# Editing a nanobody against a Bacteroidota lipocalin-like protein

The target is a lipocalin-like domain-containing protein from Bacteroidota.

Target sequence: MSNSLVGQWRADVNDNSTMNLYGDIIMEFQPNGNLIYTVFEEGNKSIIYLNYEIVDNYLITDQPSEPKKEITAFRLVDSTLELNYDGNKSVFIRIK

Starting nanobody, numbered sequentially rather than by an antibody scheme: DVQLVESGGGLVHPGGSLRLSCAASGRTSIIYATGWFRQAPGKDREFVAAIILSSGRTYYADSVQGRFTISRDNDKNSVYLQMNSLKPEDTAVYYCAALKKKLFIAEEQFYAYWGRGTQVTVSS

Co-folded model of the target and the binder:
């Protein structure tokens, strides 16, 4: 079963608030509920595995080693994914 | 750059309390969250608690939930860790650290700035 977030999304490097809050990352949402973060920082690449769930316009993410789940509001417009976390709007562009 | 200085460590009896402080200086506006980690002799450094400076949202490791309270005073660029009901197992060097981006709060690899640590010893 697929949902509207399935695919790969890269942080919009031209959006200052996104780069300040998240930096250069790729999120891959898989149909099975797996979410893969790829974090690019100072020539390094880190891969973090999470689970995700969608409830209405909320993205709920859970990394087992983290103390609690994170809840982020989202909005999809064509190939743009907007996240709103604690009033901070971030922009991601679909790349697959 | 950001500099972090811990204070408030010491020796305390089991069941006692201590309050740790983490004072930040420099470019403090870039700090998204401040966290506390601890390292006991012979063990890996582990997450203790963290607070997001803008929202005040707090996070705790299971081992300290209900006993420790993290708080902030943004006007003083300081974060505090109130440690109650201390146990011998809480004995460790406690480090404060700063996270610049919304990444993973319990993952020390993403914390960019670290203090030198303050010793906490819980002993009879």
């Amino acid at each position: 079963m697929s949902n509207s977030l399935v695919g790969q999304w890269r942080a919009d490097v031209n959006d200052n608030s996104t780069m300040n809050l998240y930096g250069d990352i790729i999120m891959e949402f898989q149909p099975n509920g797996n979410l893969i973060y790829t974090v690019f920082e100072e020539g390094n690449k880190s891969i973090i595995y999470l689970n995700y769930e969608i409830v209405d316009n909320y993205l709920i993410t859970d990394q087992p080693s983290e103390p609690k789940k994170e809840i982020t509001a989202f909005r999809l417009v064509d190939s743009t994914l907007e996240l709103n976390y604690d009033g901070n709007k971030s922009v991601f562009i679909r790349i697959k | 750059d950001v500099q972090l200085v811990e204070s408030g460590g010491g020796l305390v009896h089991p069941g006692g309390s201590l309050r740790l402080s983490c004072a930040a200086s420099g470019r403090t506006s870039i700090i998204y969250a401040t966290g506390w980690f601890r390292q006991a002799p012979g063990k890996d450094r582990e997450f203790v608690a963290a607070i997001i400076l803008s929202s005040g949202r707090t996070y705790y490791a299971d081992s300290v939930q209900g006993r420790f309270t993290i708080s902030r005073d943004n006007d003083k660029n300081s974060v505090y860790l109130q440690m109650n009901s201390l146990k011998p197992e809480d004995t460790a060097v406690y480090y404060c650290a700063a996270l610049k981006k919304k990444l993973f709060i319990a993952e020390e690899q993403f914390y960019a700035y670290w203090g030198r640590g303050t010793q906490v010893t819980v002993s009879s």

All structures and binding effects described here were computed, not measured.

## CDR2 and the contacts around target L21

I52W, in the binder's CDR2, was predicted to impair binding severely. The original isoleucine had no steady contact with the target, and with tryptophan the complex could not be modelled with confidence. The large ring may not have fitted the available space. The starting design remained the baseline.

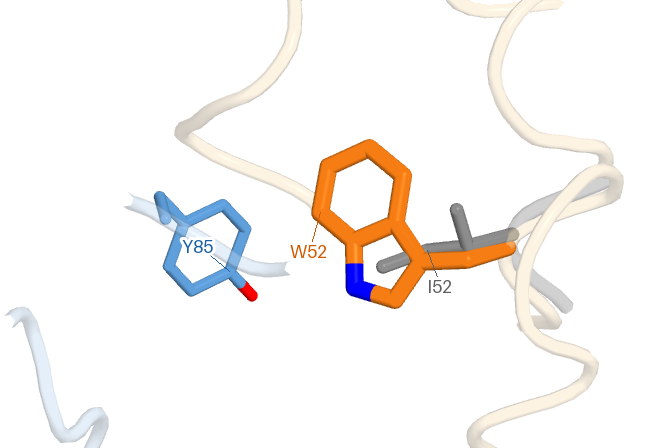
I52W near target Y85, with the old side chain in gray, the new one in orange and the target in blue. Here and below, any dashes link polar atoms that lie close in one sampled model; some don't hold up in repeat predictions, and the text doesn't count them.

With K101R/A106S in CDR3, predicted binding held steady. Arginine kept the lysine's packing on target L21, Y22 and G23, moved a hydrogen bond from the backbone of M19 to that of Y22, and formed a salt bridge with E41. Serine added hydrogen bonds to target E66 and the S65 backbone. The extra contacts brought no net gain, and the pair was not kept.

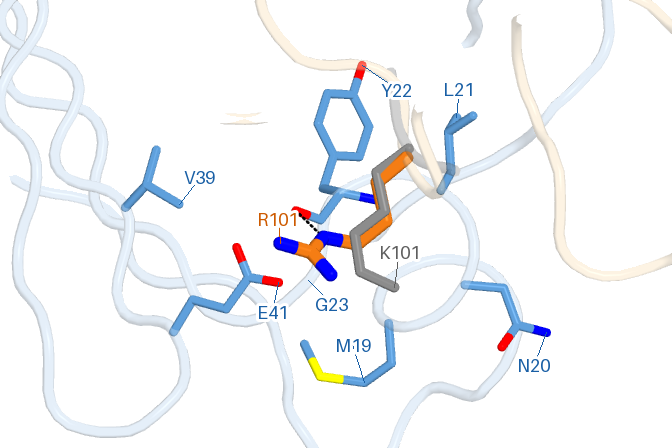
K101R beside target M19 to G23, V39 and E41.

With S55D introduced in CDR2, the predicted affinity of the binder for the target fell. Serine had only grazed target D86, whereas aspartate placed a negative charge close to it. Repulsion plausibly outweighed a salt bridge gained elsewhere, between binder K102 and target E70. The baseline kept its serine.

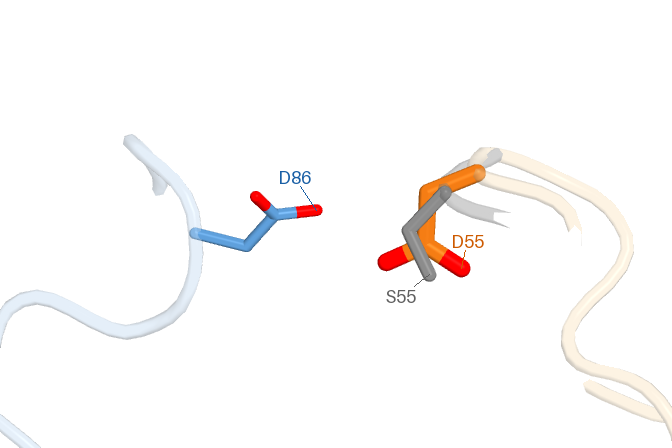
S55D beside target D86.

K101R alone made essentially no difference to predicted binding. Arginine again exchanged the hydrogen bond to target M19 for one to Y22 and reached E41. An exposed salt bridge often gains little because both charges are already well solvated, which may explain the even trade. Lysine stayed.

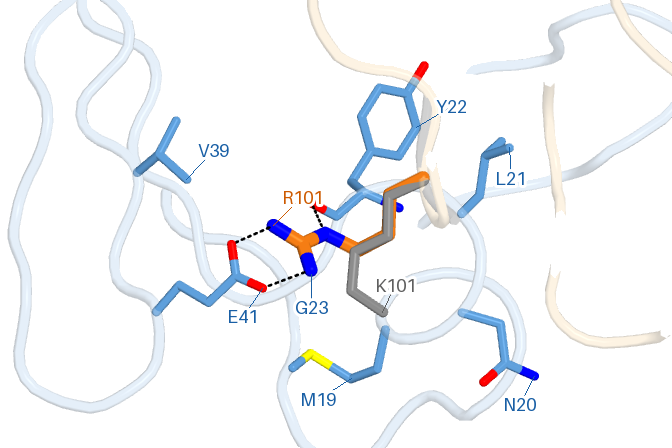
K101R as a single edit, with target M19 to G23, V39 and E41.

With Y32D in CDR1, predicted binding weakened sharply. Tyrosine had packed against L21 in a target helix, and the aspartate variant had no reliable placement on the target. A short, charged side chain is a poor partner for leucine, so lost hydrophobic packing was a likely cause. The edit was dropped.

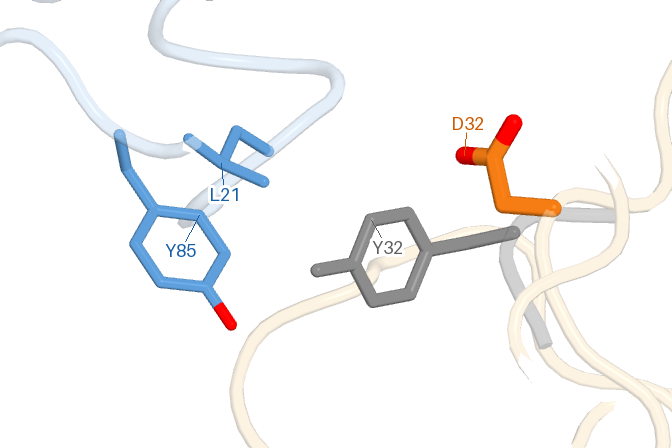
Y32D with target L21 and Y85.

With I52E introduced, the computed affinity rose. Glutamate gave this CDR2 position a hydrogen bond to target Y85. Binder K102 also gained a salt bridge with target E70 and A106 packed on E66, while Y59 lost its hydrogen bond to E70 and F104 its packing on Q63.

Like the aspartate at 55, the glutamate lay near target D86, but it had a hydrogen bond that may have paid for the repulsion. Being slender and flexible, it presumably also fitted where tryptophan could not. This variant became the baseline.

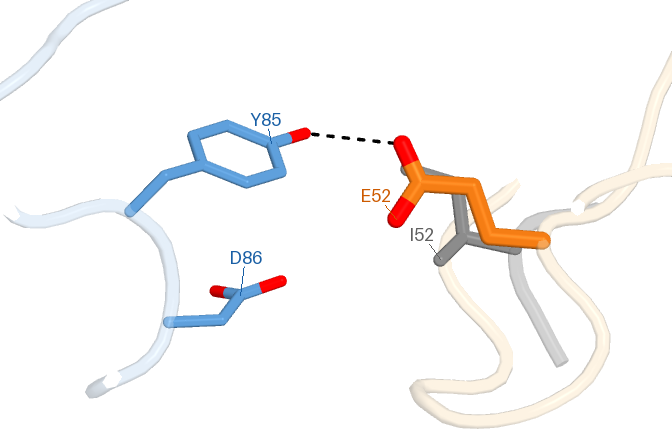
I52E with target Y85 and D86.

## CDR3 on the target's strands

Y32S/F104R was predicted to impair binding greatly. Binder Y32 had rested on target L21, and F104 in CDR3 on the strand residues Y37, I48 and L50. With both rings replaced by polar side chains, no dependable binding mode emerged. Either loss of hydrophobic packing could have been responsible, and neither edit was kept.

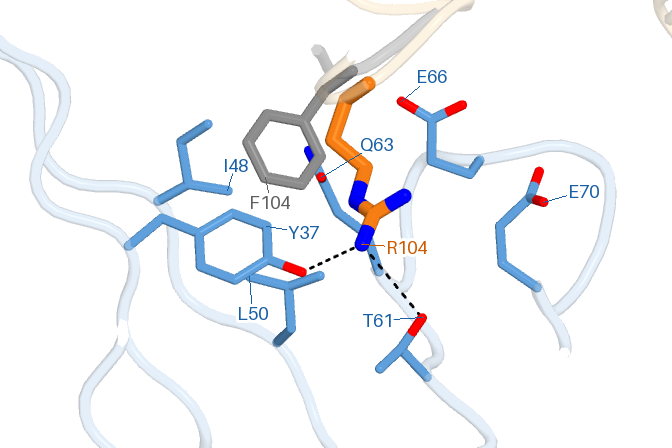
F104R among target Y37, I48, L50, Q63 and E66.

With L103Y/E107M in CDR3, predicted binding improved. Leucine had packed only on target V39; tyrosine kept that contact and both packed against and hydrogen-bonded to E41. At 107, glutamate had hydrogen-bonded to target Q63 but sat close to the negative E66, whereas methionine packed on I48.

Wider coverage of the strands and relief of repulsion could both have helped, though this variant could not separate them. Both edits joined I52E in the baseline.

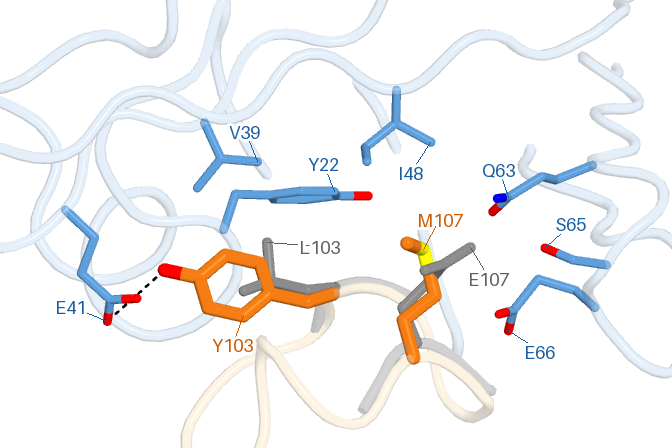
L103Y and E107M with target V39, E41, I48, Q63 and E66.

## The contacts with target K68 and E70

With T58S introduced in CDR2, the predicted affinity fell. The threonine's backbone had hydrogen-bonded to target K68, which serine hardly reached. Binder Y59 and I105 also lost their packing on target P67, and F104 on E66. Threonine's branched side chain favors an extended backbone, so it may have helped hold this edge in place. It was retained.

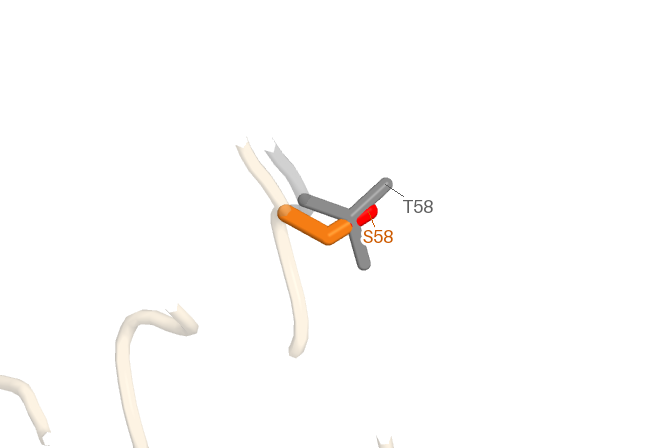
Close-up of T58S, with no target residue near enough to be drawn.

T58E/K102V severely impaired modelled binding. Glutamate preserved the backbone hydrogen bond to target K68. Valine preserved the lysine's backbone bond to L21 and its packing on L21, Y22 and Y85, but could not form the salt bridge with E70. Binder R57 paired with E70 instead, coming close to the positive K68, while Y32 lost L21 and K101 shifted from G23 to L21.

The missing lysine charge was a plausible cause, but T58E could not be excluded. Both edits were discarded.

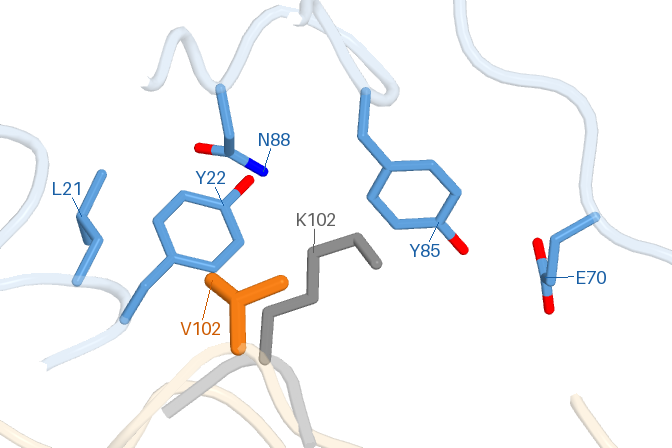
K102V with target L21, Y22, E70 and Y85.

## Aromatic positions in CDR1 and CDR3

With Y103M, predicted binding weakened. Methionine still packed on target V39 but lost the tyrosine's packing and hydrogen bond with E41. Like the original leucine, it offered a hydrophobic surface without a hydroxyl, suggesting that reaching E41 had contributed to the earlier gain from L103Y/E107M. Tyrosine stayed.

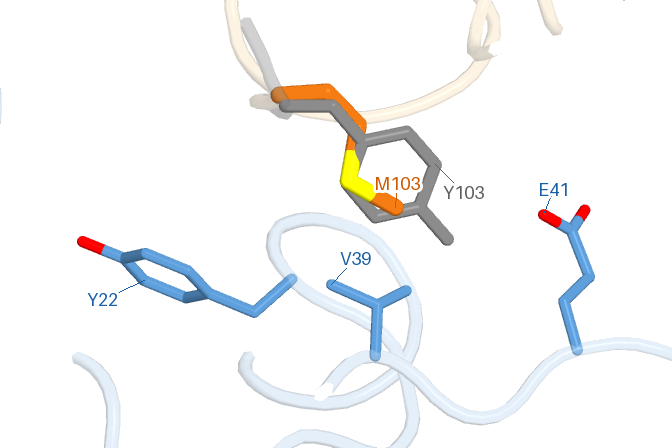
Y103M with target Y22, V39 and E41.

With Y32R introduced, the computed affinity fell steeply. Arginine still packed on target L21, but binder Y103 lost its packing on target E41, F104 on E66 and I105 on P67, and binder E52 came close to the like-charged E70. Touching L21 was evidently not enough, and the tyrosine ring may also have supported CDR3. The baseline was unchanged.

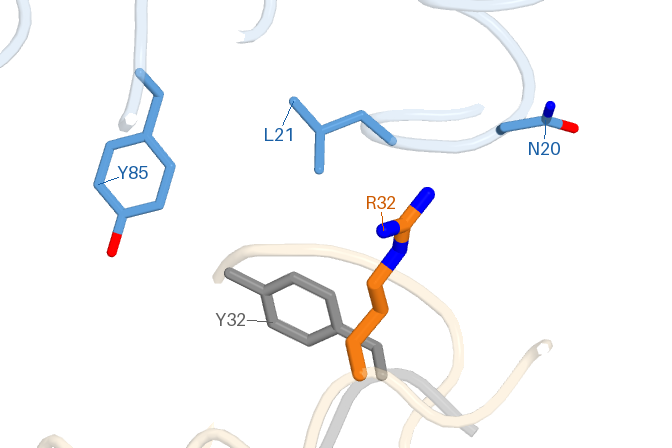
Y32R with target N20, L21 and Y85.

F110H, in CDR3, was predicted to impair binding greatly. Phenylalanine had covered target V39, S46 and I48, and the histidine variant could not be confidently placed. Histidine is also a ring, but it is smaller and more polar, and so was presumably a poor cover for this largely hydrophobic patch. The edit was rejected.

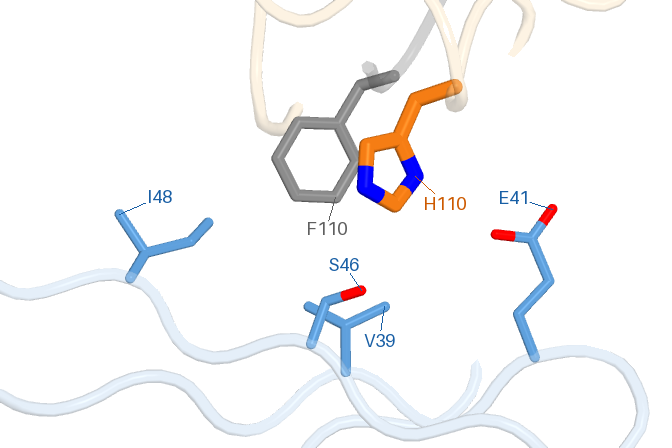
F110H with target V39, E41, S46 and I48.

With Y32M, predicted binding weakened. Methionine only brushed target L21 and Y85. Binder Y103 gained a hydrogen bond to the target's Y22 backbone but lost its packing on E41, A106 lost its packing on E66, and E52 again approached E70. The smaller loss than with aspartate or arginine suggested that an uncharged, hydrophobic side chain partly replaced the ring. Tyrosine was kept.

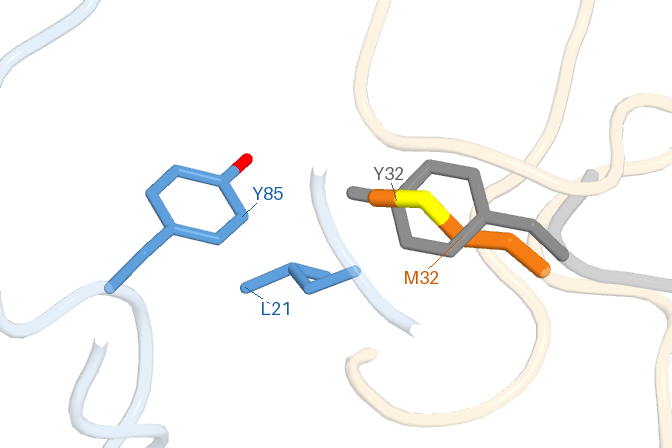
Y32M with target L21 and Y85.

With K101N/F104R introduced, the predicted affinity fell sharply, and no trustworthy complex was obtained. In the baseline, binder K101 had hydrogen-bonded to the backbones of target M19 and N20 and packed on G23, while F104 had packed on Y37, I48, L50, Q63 and E66. A charge on that hydrophobic patch was a likely problem, but F104R was never tried alone, and asparagine's shorter reach may also have mattered. Neither edit was carried forward.

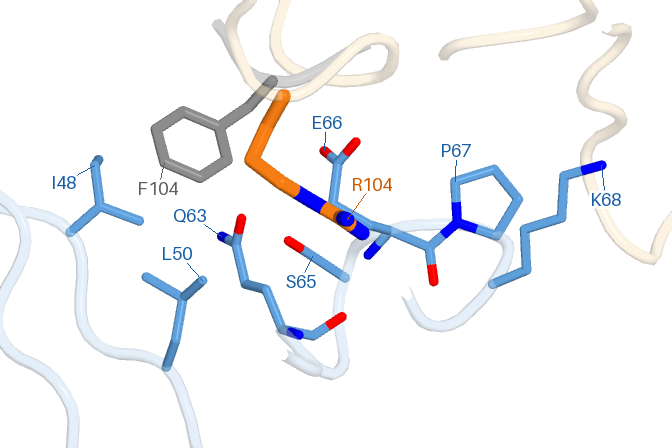
F104R, with the variant laid onto the baseline's pose, near target I48, L50, Q63 and S65 to K68.

## The target's S65–P67 loop

A106S alone was predicted to improve binding. Alanine had packed on target E66 and hydrogen-bonded to it through the backbone. Serine kept the backbone bond and added hydrogen bonds to E66 and the S65 backbone, while binder M107 gained packing on target Q63. A small hydroxyl seemed well suited to this polar loop, and the edit was kept.

The same edit had brought no predicted gain alongside K101R on the starting design. The neighboring E107 had since become methionine, which may have mattered, but serine's own contacts were the same both times and did not explain the difference.

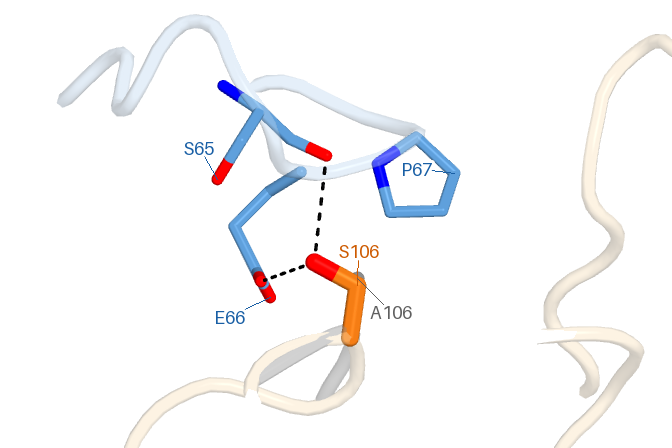
A106S with target S65, E66 and P67.

## What this target wants from a binder

The best design carried I52E/L103Y/A106S/E107M. Its interface was modelled with confidence, and it was predicted to bind far better than the starting nanobody.

Final sequence: DVQLVESGGGLVHPGGSLRLSCAASGRTSIIYATGWFRQAPGKDREFVAAIELSSGRTYYADSVQGRFTISRDNDKNSVYLQMNSLKPEDTAVYYCAALKKKYFISMEQFYAYWGRGTQVTVSS

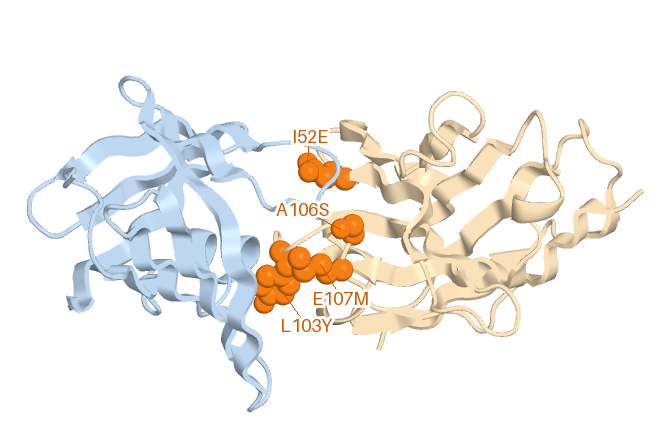
The final complex, with the target in pale blue, the binder in pale orange and side chains that differ from the start as orange spheres.

The predictions favored aromatic side chains on the target's hydrophobic surfaces: binder Y32 on L21, F110 on V39, S46 and I48, and Y103 across V39 and E41. F104 on Y37, I48 and L50 appeared to belong with them, and methionine at 107 extended the packing, although neither position was edited alone.

Around that core, they favored well-placed polar groups: glutamate at binder position 52 for target Y85, serine at 106 for S65 and E66, and threonine at 58, whose backbone met K68. Position 101 accepted lysine or arginine. Binder K100, K102 and R57 paired with target E42, E70 and D86 respectively, though their individual worth was not tested.

The predictions argued against tryptophan at binder position 52, aspartate at 55 beside target D86, and replacing the interface rings with charged, more polar or more flexible side chains. They also showed that a new salt bridge, or a single preserved contact, did not guarantee a better design.